The binder covered a surface of NADH-quinone oxidoreductase subunit C, from unclassified Bacteroidota, that ran across a group of β-strands and onto adjoining helices and loops. This surface mixed aromatic and aliphatic side chains with threonines, charged residues and exposed backbone groups. The starting design was an 82-residue minibinder.

Target sequence: MPAIPTEIIEEKLKARFPESILQSVMHDIHTLVVDKNKILEIIKYLYEEETLGFRFLTTLCGLHFPKQTGAEIGAMYQLHNLETNTRIRLKAFMPVEKPEIDSVTPVFSSANWQERETYDFFGIIFKGHPNLKRILNLDTMEVFPLRKEYPLQENTRKDKDDKWFGR

Starting binder sequence: DEYAQKKILKDEVVEIDGLKVLVDILYDIYRERYLVNFFLKDGTFLGVILNEKGEVLEIPKDEDVSDKFIEKAIEFAKKQVQ

A model of the two together, with the target as the first chain:
Amino acid sequence: MPAIPTEIIEEKLKARFPESILQSVMHDIHTLVVDKNKILEIIKYLYEEETLGFRFLTTLCGLHFPKQTGAEIGAMYQLHNLETNTRIRLKAFMPVEKPEIDSVTPVFSSANWQERETYDFFGIIFKGHPNLKRILNLDTMEVFPLRKEYPLQENTRKDKDDKWFGR
Amino acid sequence: DEYAQKKILKDEVVEIDGLKVLVDILYDIYRERYLVNFFLKDGTFLGVILNEKGEVLEIPKDEDVSDKFIEKAIEFAKKQVQ
């Protein structure tokens, strides 16, 4: 099937979410900056809309722009329509003082571990995540090591867990 | 200055254990590790995390991933980081 034109994706998103598509740029992948308060609804629409059908969430990770005042922390989502070989990237930014965003685990189970990893490194609270706990750093660790303000203080992992105890 | 925590090295669609699977191969810059992430058509996820020597460190996954698929995914992942 042919790739979905970027204009069609942008047009449909702006029609459905008229004030929530904040930027649209083409770099290596079509990238949209969206209102963080609409991330779950936008991702659900991209998944469900018959002509869009983005059924894969591949990469989810954190971003940190210390000089972007009031929007220093970001979440990045890479979505793929395999049938049309179409990829898009979503970015949503939030203030470092209150880095909260809805979990997209209701739509993509692949977000579960990646949201936990992002929380562990960036401190982003994914509201509605079924098990949002730190994985690589001790629960008592007060820093988020991939924020540029925090140097790596120790290389402590959580207790040795194996898949027999993975919950 | 903007950056992601992971660098995407490669992605591809492959067949593993008779299933069509989207695979992302990434380098985790902070942890200095390779991530080979497998995404099945139904949204099921399996990750294989390897050190720079190709040794498996972790296998984050959804509950319903079969052991046979995991074994084949590990074999695929090790070949990717050689």

All structures and effects on binding were computed, not measured, and reflect a structure prediction model's assessment of the interface. Each trial introduced one or more mutations into the baseline, meaning the best binder design up to that point, and was compared with it.

## Trial 1: A4P and L40R

A4P replaced a loop alanine that grazed target C61, G62 and L63, and L40R a strand leucine that grazed target F56. Predicted affinity rose, and both mutations entered the baseline. P4 stayed in light contact with target G62 and L63, as did R40 with F56, while binder R31 lost its packing against target L136. These contacts did not explain the gain. Proline may have stiffened the loop, or arginine suited an exposed site, but neither was tested alone.

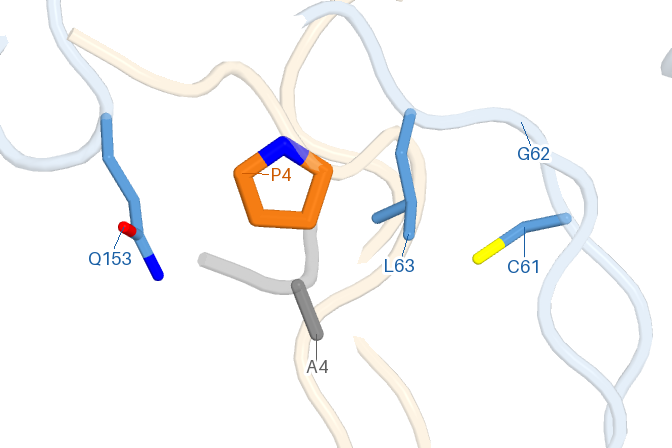
A4P beside target C61, G62 and L63, with the old side chain in gray, the new one in orange and target residues in blue. These views use one predicted model apiece and draw its polar contacts as dashes; the discussion ignores those that don't recur across predictions.

## Trial 2: D24Y

In the binder's second strand, D24 lay against target T58 and hydrogen-bonded to T58 and T59. D24Y was predicted to improve binding greatly and was carried forward. The tyrosine rested against target T58 and H80 and hydrogen-bonded to H80, and the binder shifted, bringing its E58 against target W113. The ring probably buried more surface while placing a hydroxyl within reach of the histidine, without the cost of stripping water from a carboxylate.

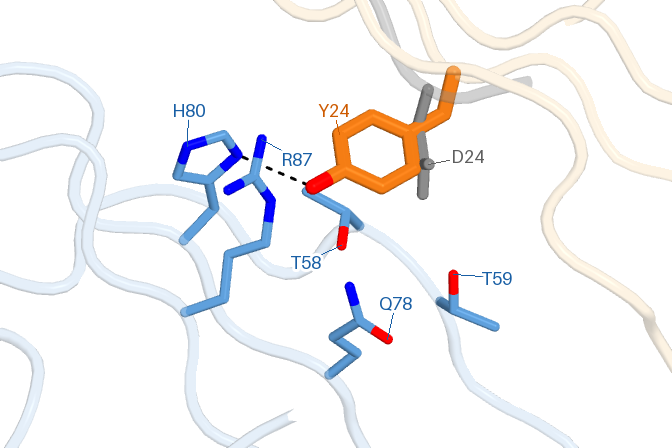
D24Y with target T58, T59, Q78, H80 and R87.

## Trial 3: Y24K and Y30T

Y24K removed the tyrosine that engaged target T58 and H80, and Y30T a loop tyrosine that lay against target F121 and P145. Together they were predicted to destabilize the complex severely, and the baseline was kept. The binder could no longer be placed reliably, so no new contacts could be assigned. Loss of the ring at position 24 was a plausible cause given trial 2, although Y30T may have contributed.

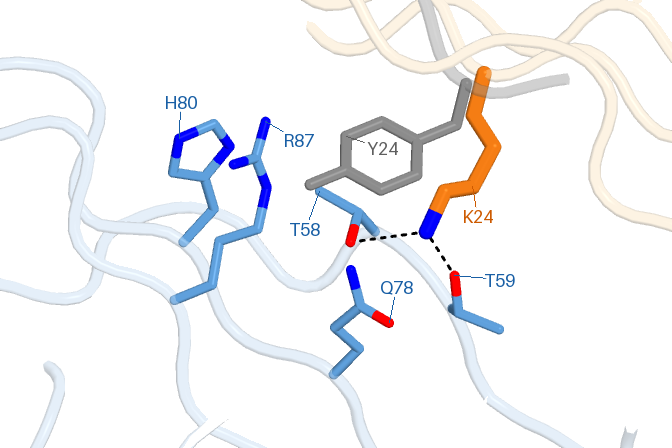
The site of Y24K, with target T58, T59, Q78, H80 and R87.

## Trial 4: R31N

Binder loop residue R31 formed a salt bridge with target D120 and leaned on F121. R31N left predicted affinity about the same and was not retained. Asparagine kept the F121 contact without the salt bridge, while binder Y3 and R33 gained contacts with target K148 and L136, respectively. The ion pair may have been worth little, as is common near solvent, or the new contacts offset its loss.

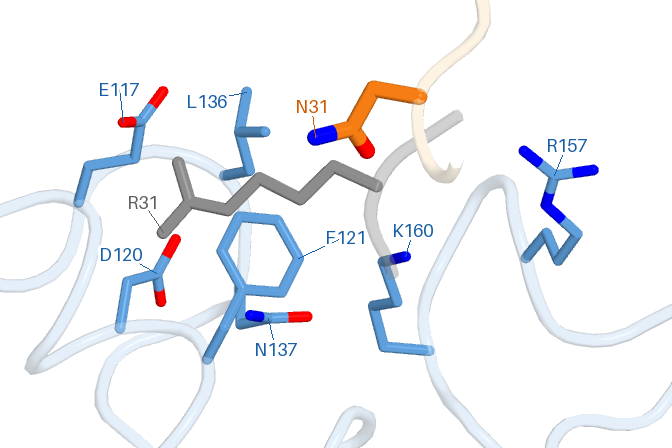
R31N near target E117, D120, F121 and L136.

## Trial 5: D62R

D62R reversed the charge of a binder loop residue that hydrogen-bonded to target S109. Predicted affinity fell, so the aspartate stayed. Arginine only brushed S109, and binder F39 and E58 lost their respective contacts with target S110 and W113. New contacts from binder Q5 to target G62 and from binder I8 to target Q78 evidently did not compensate. A short hydrogen-bond acceptor probably helped hold this loop against the target's helical surface.

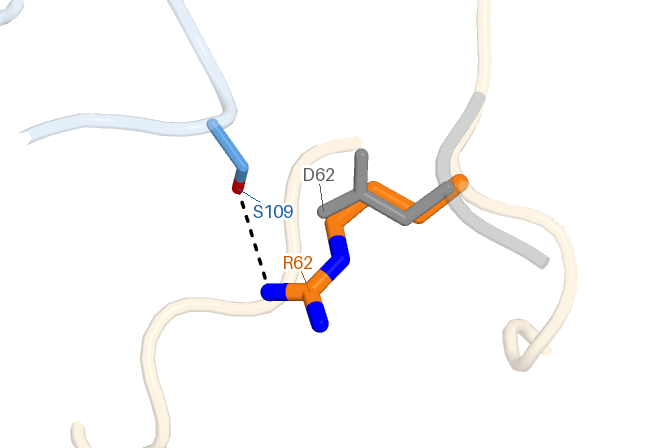
D62R beside target S109.

## Trial 6: K41E

Binder K41, in a loop, made only glancing contact with target F56. K41E was predicted neither to improve nor to impair binding, and the baseline stood. Glutamate approached F56 just as loosely, although binder Y3 gained contact with target K148 and binder Q5 with target F121. Tolerance of the opposite charge suggested that this position had no important electrostatic partner.

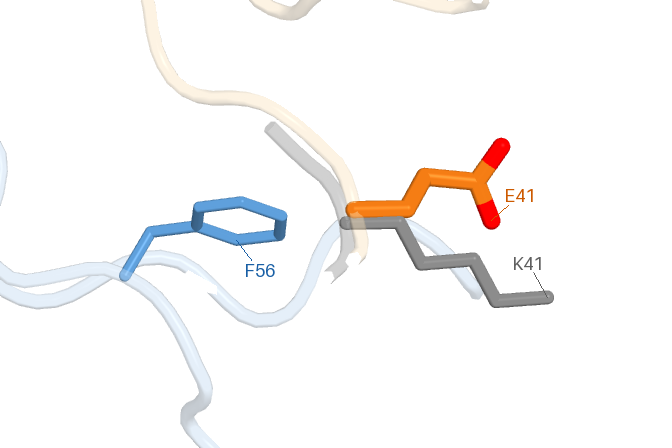
K41E beside target F56.

## Trial 7: E2D

E2D shortened an acidic residue in the binder's N-terminal loop that rested on target F65. The predicted stability of the complex was essentially unchanged, and E2 was kept. Aspartate skimmed target L63, F65 and K91, the binder moved, and its L22 lost contact with target H80. The glutamate's packing against F65 therefore appeared to contribute little.

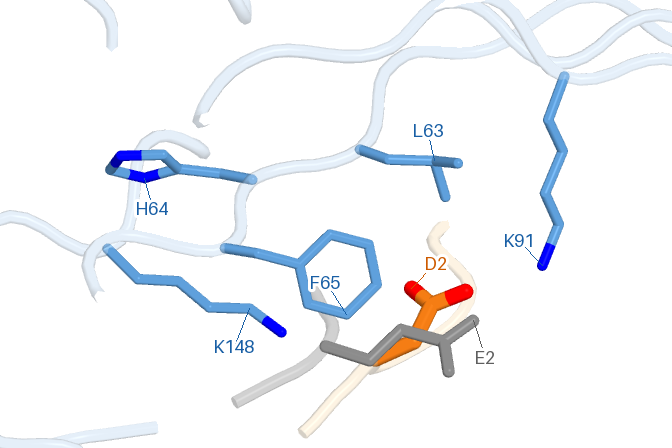
E2D with target L63, H64, F65 and K91.

## Trial 8: Y30D

Y30D put a small acid in place of the loop tyrosine that contacted target F121 and P145. Predicted affinity held roughly level, and the mutation was not adopted. In a shifted pose, D30 met target L146, binder K6 reached target T59, and binder Y24 hydrogen-bonded to target R87. A ring thus seemed dispensable at position 30, which pointed toward Y24K as the main liability in trial 3 without proving it.

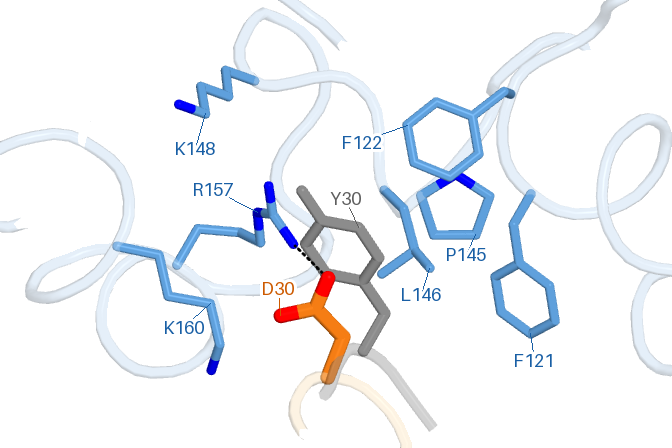
Y30D among target F121, F122, P145 and L146.

## Trial 9: F39W

F39, in the binder's third strand, sat against target F56, L57, T58 and S110. Enlarging it with F39W had no clear effect on predicted binding, so phenylalanine remained. Tryptophan retained these contacts except L57. Elsewhere, binder Y24 gained a hydrogen bond to target R87, and binder L22 parted from target H80. The site apparently accommodated a larger, mostly nonpolar ring without benefiting from it.

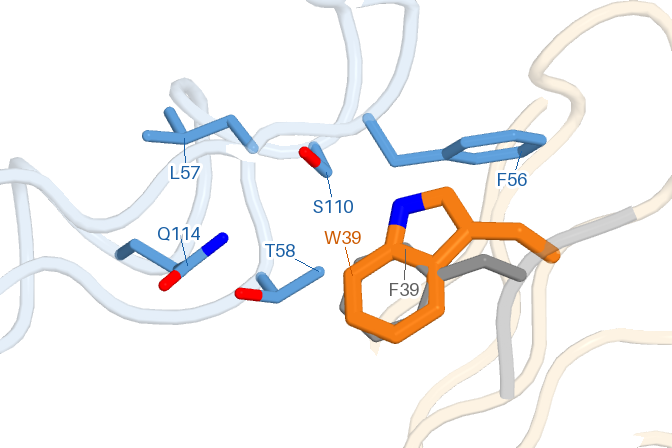
F39W with target F56, L57, T58 and S110.

## Trial 10: R40I and P60F

R40I changed the strand arginine at the edge of target F56, and P60F a loop proline lying against target W113. The pair was predicted to impair binding and was discarded. I40 had no persistent target contact. F60 still met W113, but the binder shifted and its E58 lost contact with that tryptophan. The bulkier residue may have reshaped a loop that proline had constrained, although the effect could not be separated from that of R40I.

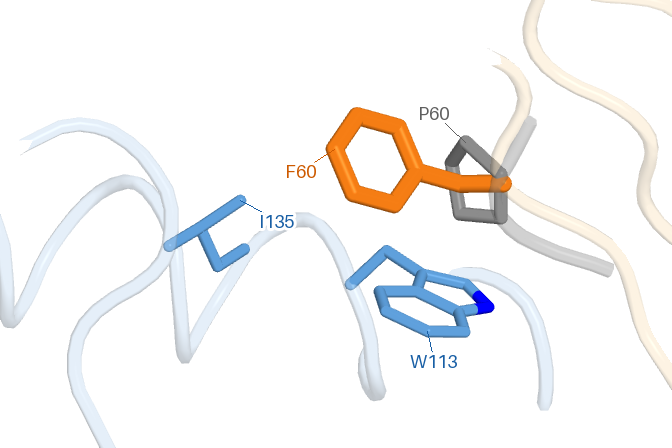
P60F near target W113 and I135.

## Trial 11: I29E

I29E introduced a charge at a binder loop position with no lasting contact with the target. Predicted affinity neither rose nor fell appreciably, and the baseline was unchanged. The pose shifted, but glutamate found no consistent partner either. This side chain probably faced solvent, where its chemistry mattered little to the interface.

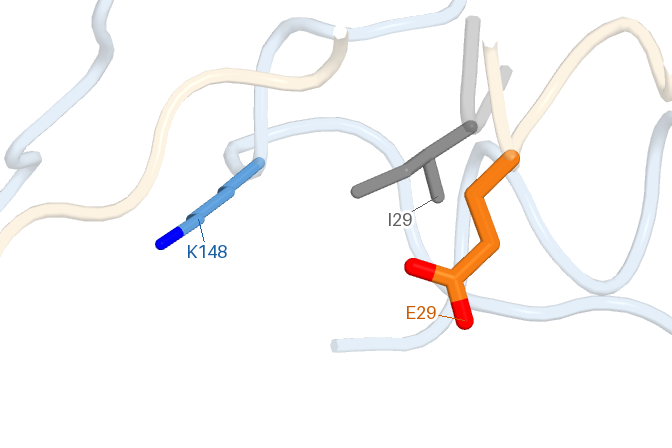
I29E with target K148.

## Trial 12: K6R and D11S

K6R and D11S both altered the binder's first strand. K6 had formed a salt bridge with target E117 and hydrogen bonds to Q114 and the L60 backbone, while binder D11 had paired with target R87. Predicted affinity fell sharply, and neither mutation was kept.

In the shifted complex, R6 preserved the salt bridge but not the hydrogen bonds. Binder S11 hydrogen-bonded to target R87, as did binder Y24, but the charge pairing there was gone. The broad guanidinium group may have fitted poorly where lysine's compact ammonium group had linked several partners. Loss of the acid at position 11 could also have been responsible.

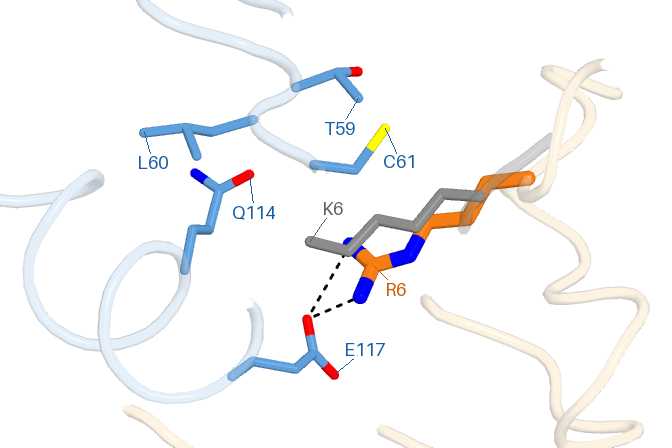
K6R among target T59, L60, C61, Q114 and E117.

## Trial 13: V13I and Y24W

V13I enlarged a first-strand valine touching target L82, and Y24W enlarged the tyrosine that contacted target T58 and hydrogen-bonded to H80. The combination was predicted to destabilize the complex strongly and was rejected. I13 still touched L82, while W24 spread over target T58, Q78, H80 and R87 without the hydrogen bond. Broader contact probably could not replace tyrosine's shape and hydroxyl, though a cost from V13I was not excluded.

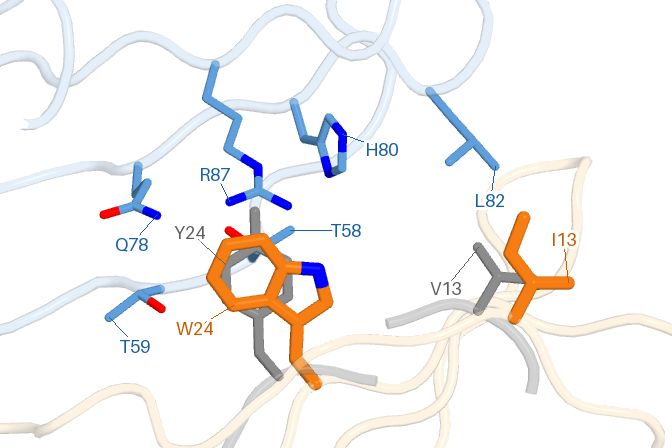
Y24W and V13I with target T58, Q78, H80, L82 and R87.

## Trial 14: L35N

L35, in the binder's third strand, made marginal contact with target E117. L35N was predicted to stabilize the complex and joined the baseline. Asparagine hydrogen-bonded to E117, and the binder shifted so that its Q5 settled against target G62, forming a backbone-to-backbone hydrogen bond there and another bond to the E117 backbone. An amide donor likely suited the nearby carboxylate better than a hydrocarbon did, and the closer seating of Q5 may have added to the gain.

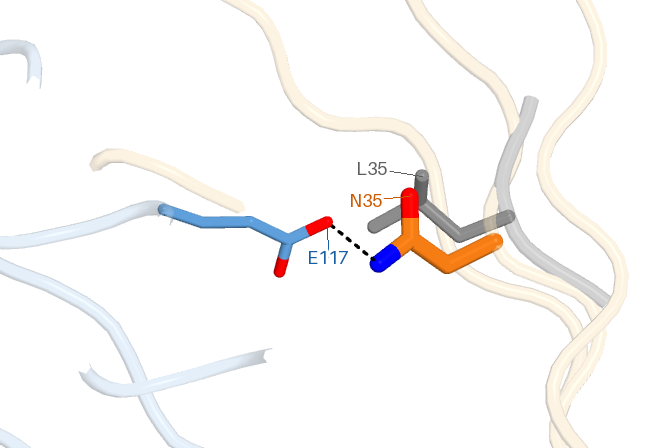
L35N beside target E117.

## Trial 15: F39Y

F39Y added a hydroxyl to the binder ring lying against target F56, L57, T58 and S110. Predicted affinity fell, and F39 was retained. Tyrosine hydrogen-bonded to the L57 backbone but lost contact with T58. As the pose changed, binder E2 lost its packing with target K91, and binder Q5 lost its packing with target G62 and its hydrogen bond to T118. Since tryptophan had been tolerated, the likelier problem was not size but a polar tip whose bonding displaced the binder.

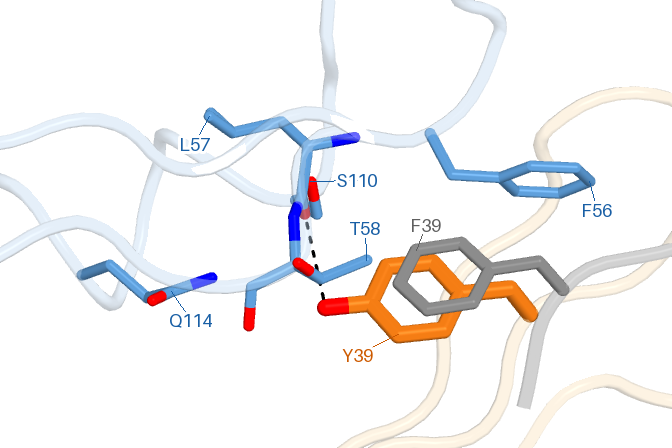
F39Y with target F56, L57, T58 and S110.

## Trial 16: L26F

L26F replaced a second-strand leucine that rested on target T59. It was predicted to impair binding severely, and the leucine stayed. Phenylalanine made no sustained target contact. Binder Y24 gained hydrogen bonds to target T59 and Q78, but binder Y3 lost its backbone hydrogen bond and packing with target H64, and binder E2 its packing with target K91. The rigid ring probably did not fit the leucine's space, with effects that reached the binder's N-terminal loop.

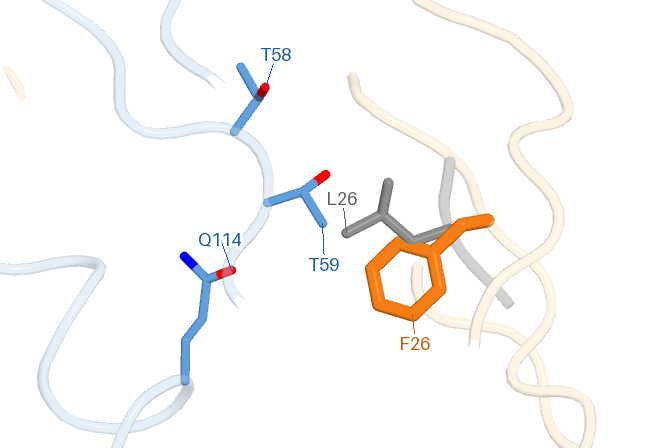
L26F with target T58, T59 and Q114.

## The final design and the target's preferences

The best design was that of trial 14, carrying A4P, D24Y, L35N and L40R. Its predicted affinity was far above that of the starting design, and its interface was modelled with confidence.

Final binder sequence: DEYPQKKILKDEVVEIDGLKVLVYILYDIYRERYNVNFFRKDGTFLGVILNEKGEVLEIPKDEDVSDKFIEKAIEFAKKQVQ

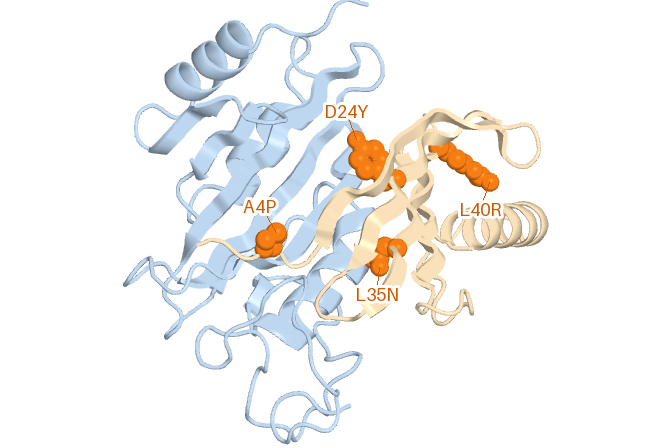
The whole final complex, with the target in pale blue, the binder in pale orange and side chains that differ from the start as orange spheres.

Over the target's strands, the predictions favored tyrosine at binder position 24, covering target T58 and hydrogen-bonding to H80. Beside it they favored leucine at 26 against target T59, and phenylalanine or tryptophan at 39 against target F56, T58 and S110. Around target E117 they favored hydrogen-bond donors: asparagine at 35 and probably lysine at 6, which was tested only together with the aspartate at 11 facing target R87. At the helical edge they preferred aspartate at 62 for target S109, and possibly proline at 60 for target W113. Binder Y3 and Q5, never mutated, supplied backbone hydrogen bonds to target H64 and G62.

Binder positions 2, 29, 30, 31 and 41 each tolerated the single mutation tested there. The predictions disfavored phenylalanine at 26, tyrosine at 39 and arginine at 62, as well as the paired mutations that replaced Y24, K6 and D11, or R40 and P60. Overall, they favored side chains whose shape and hydrogen bonding matched the target surface over those that simply added bulk.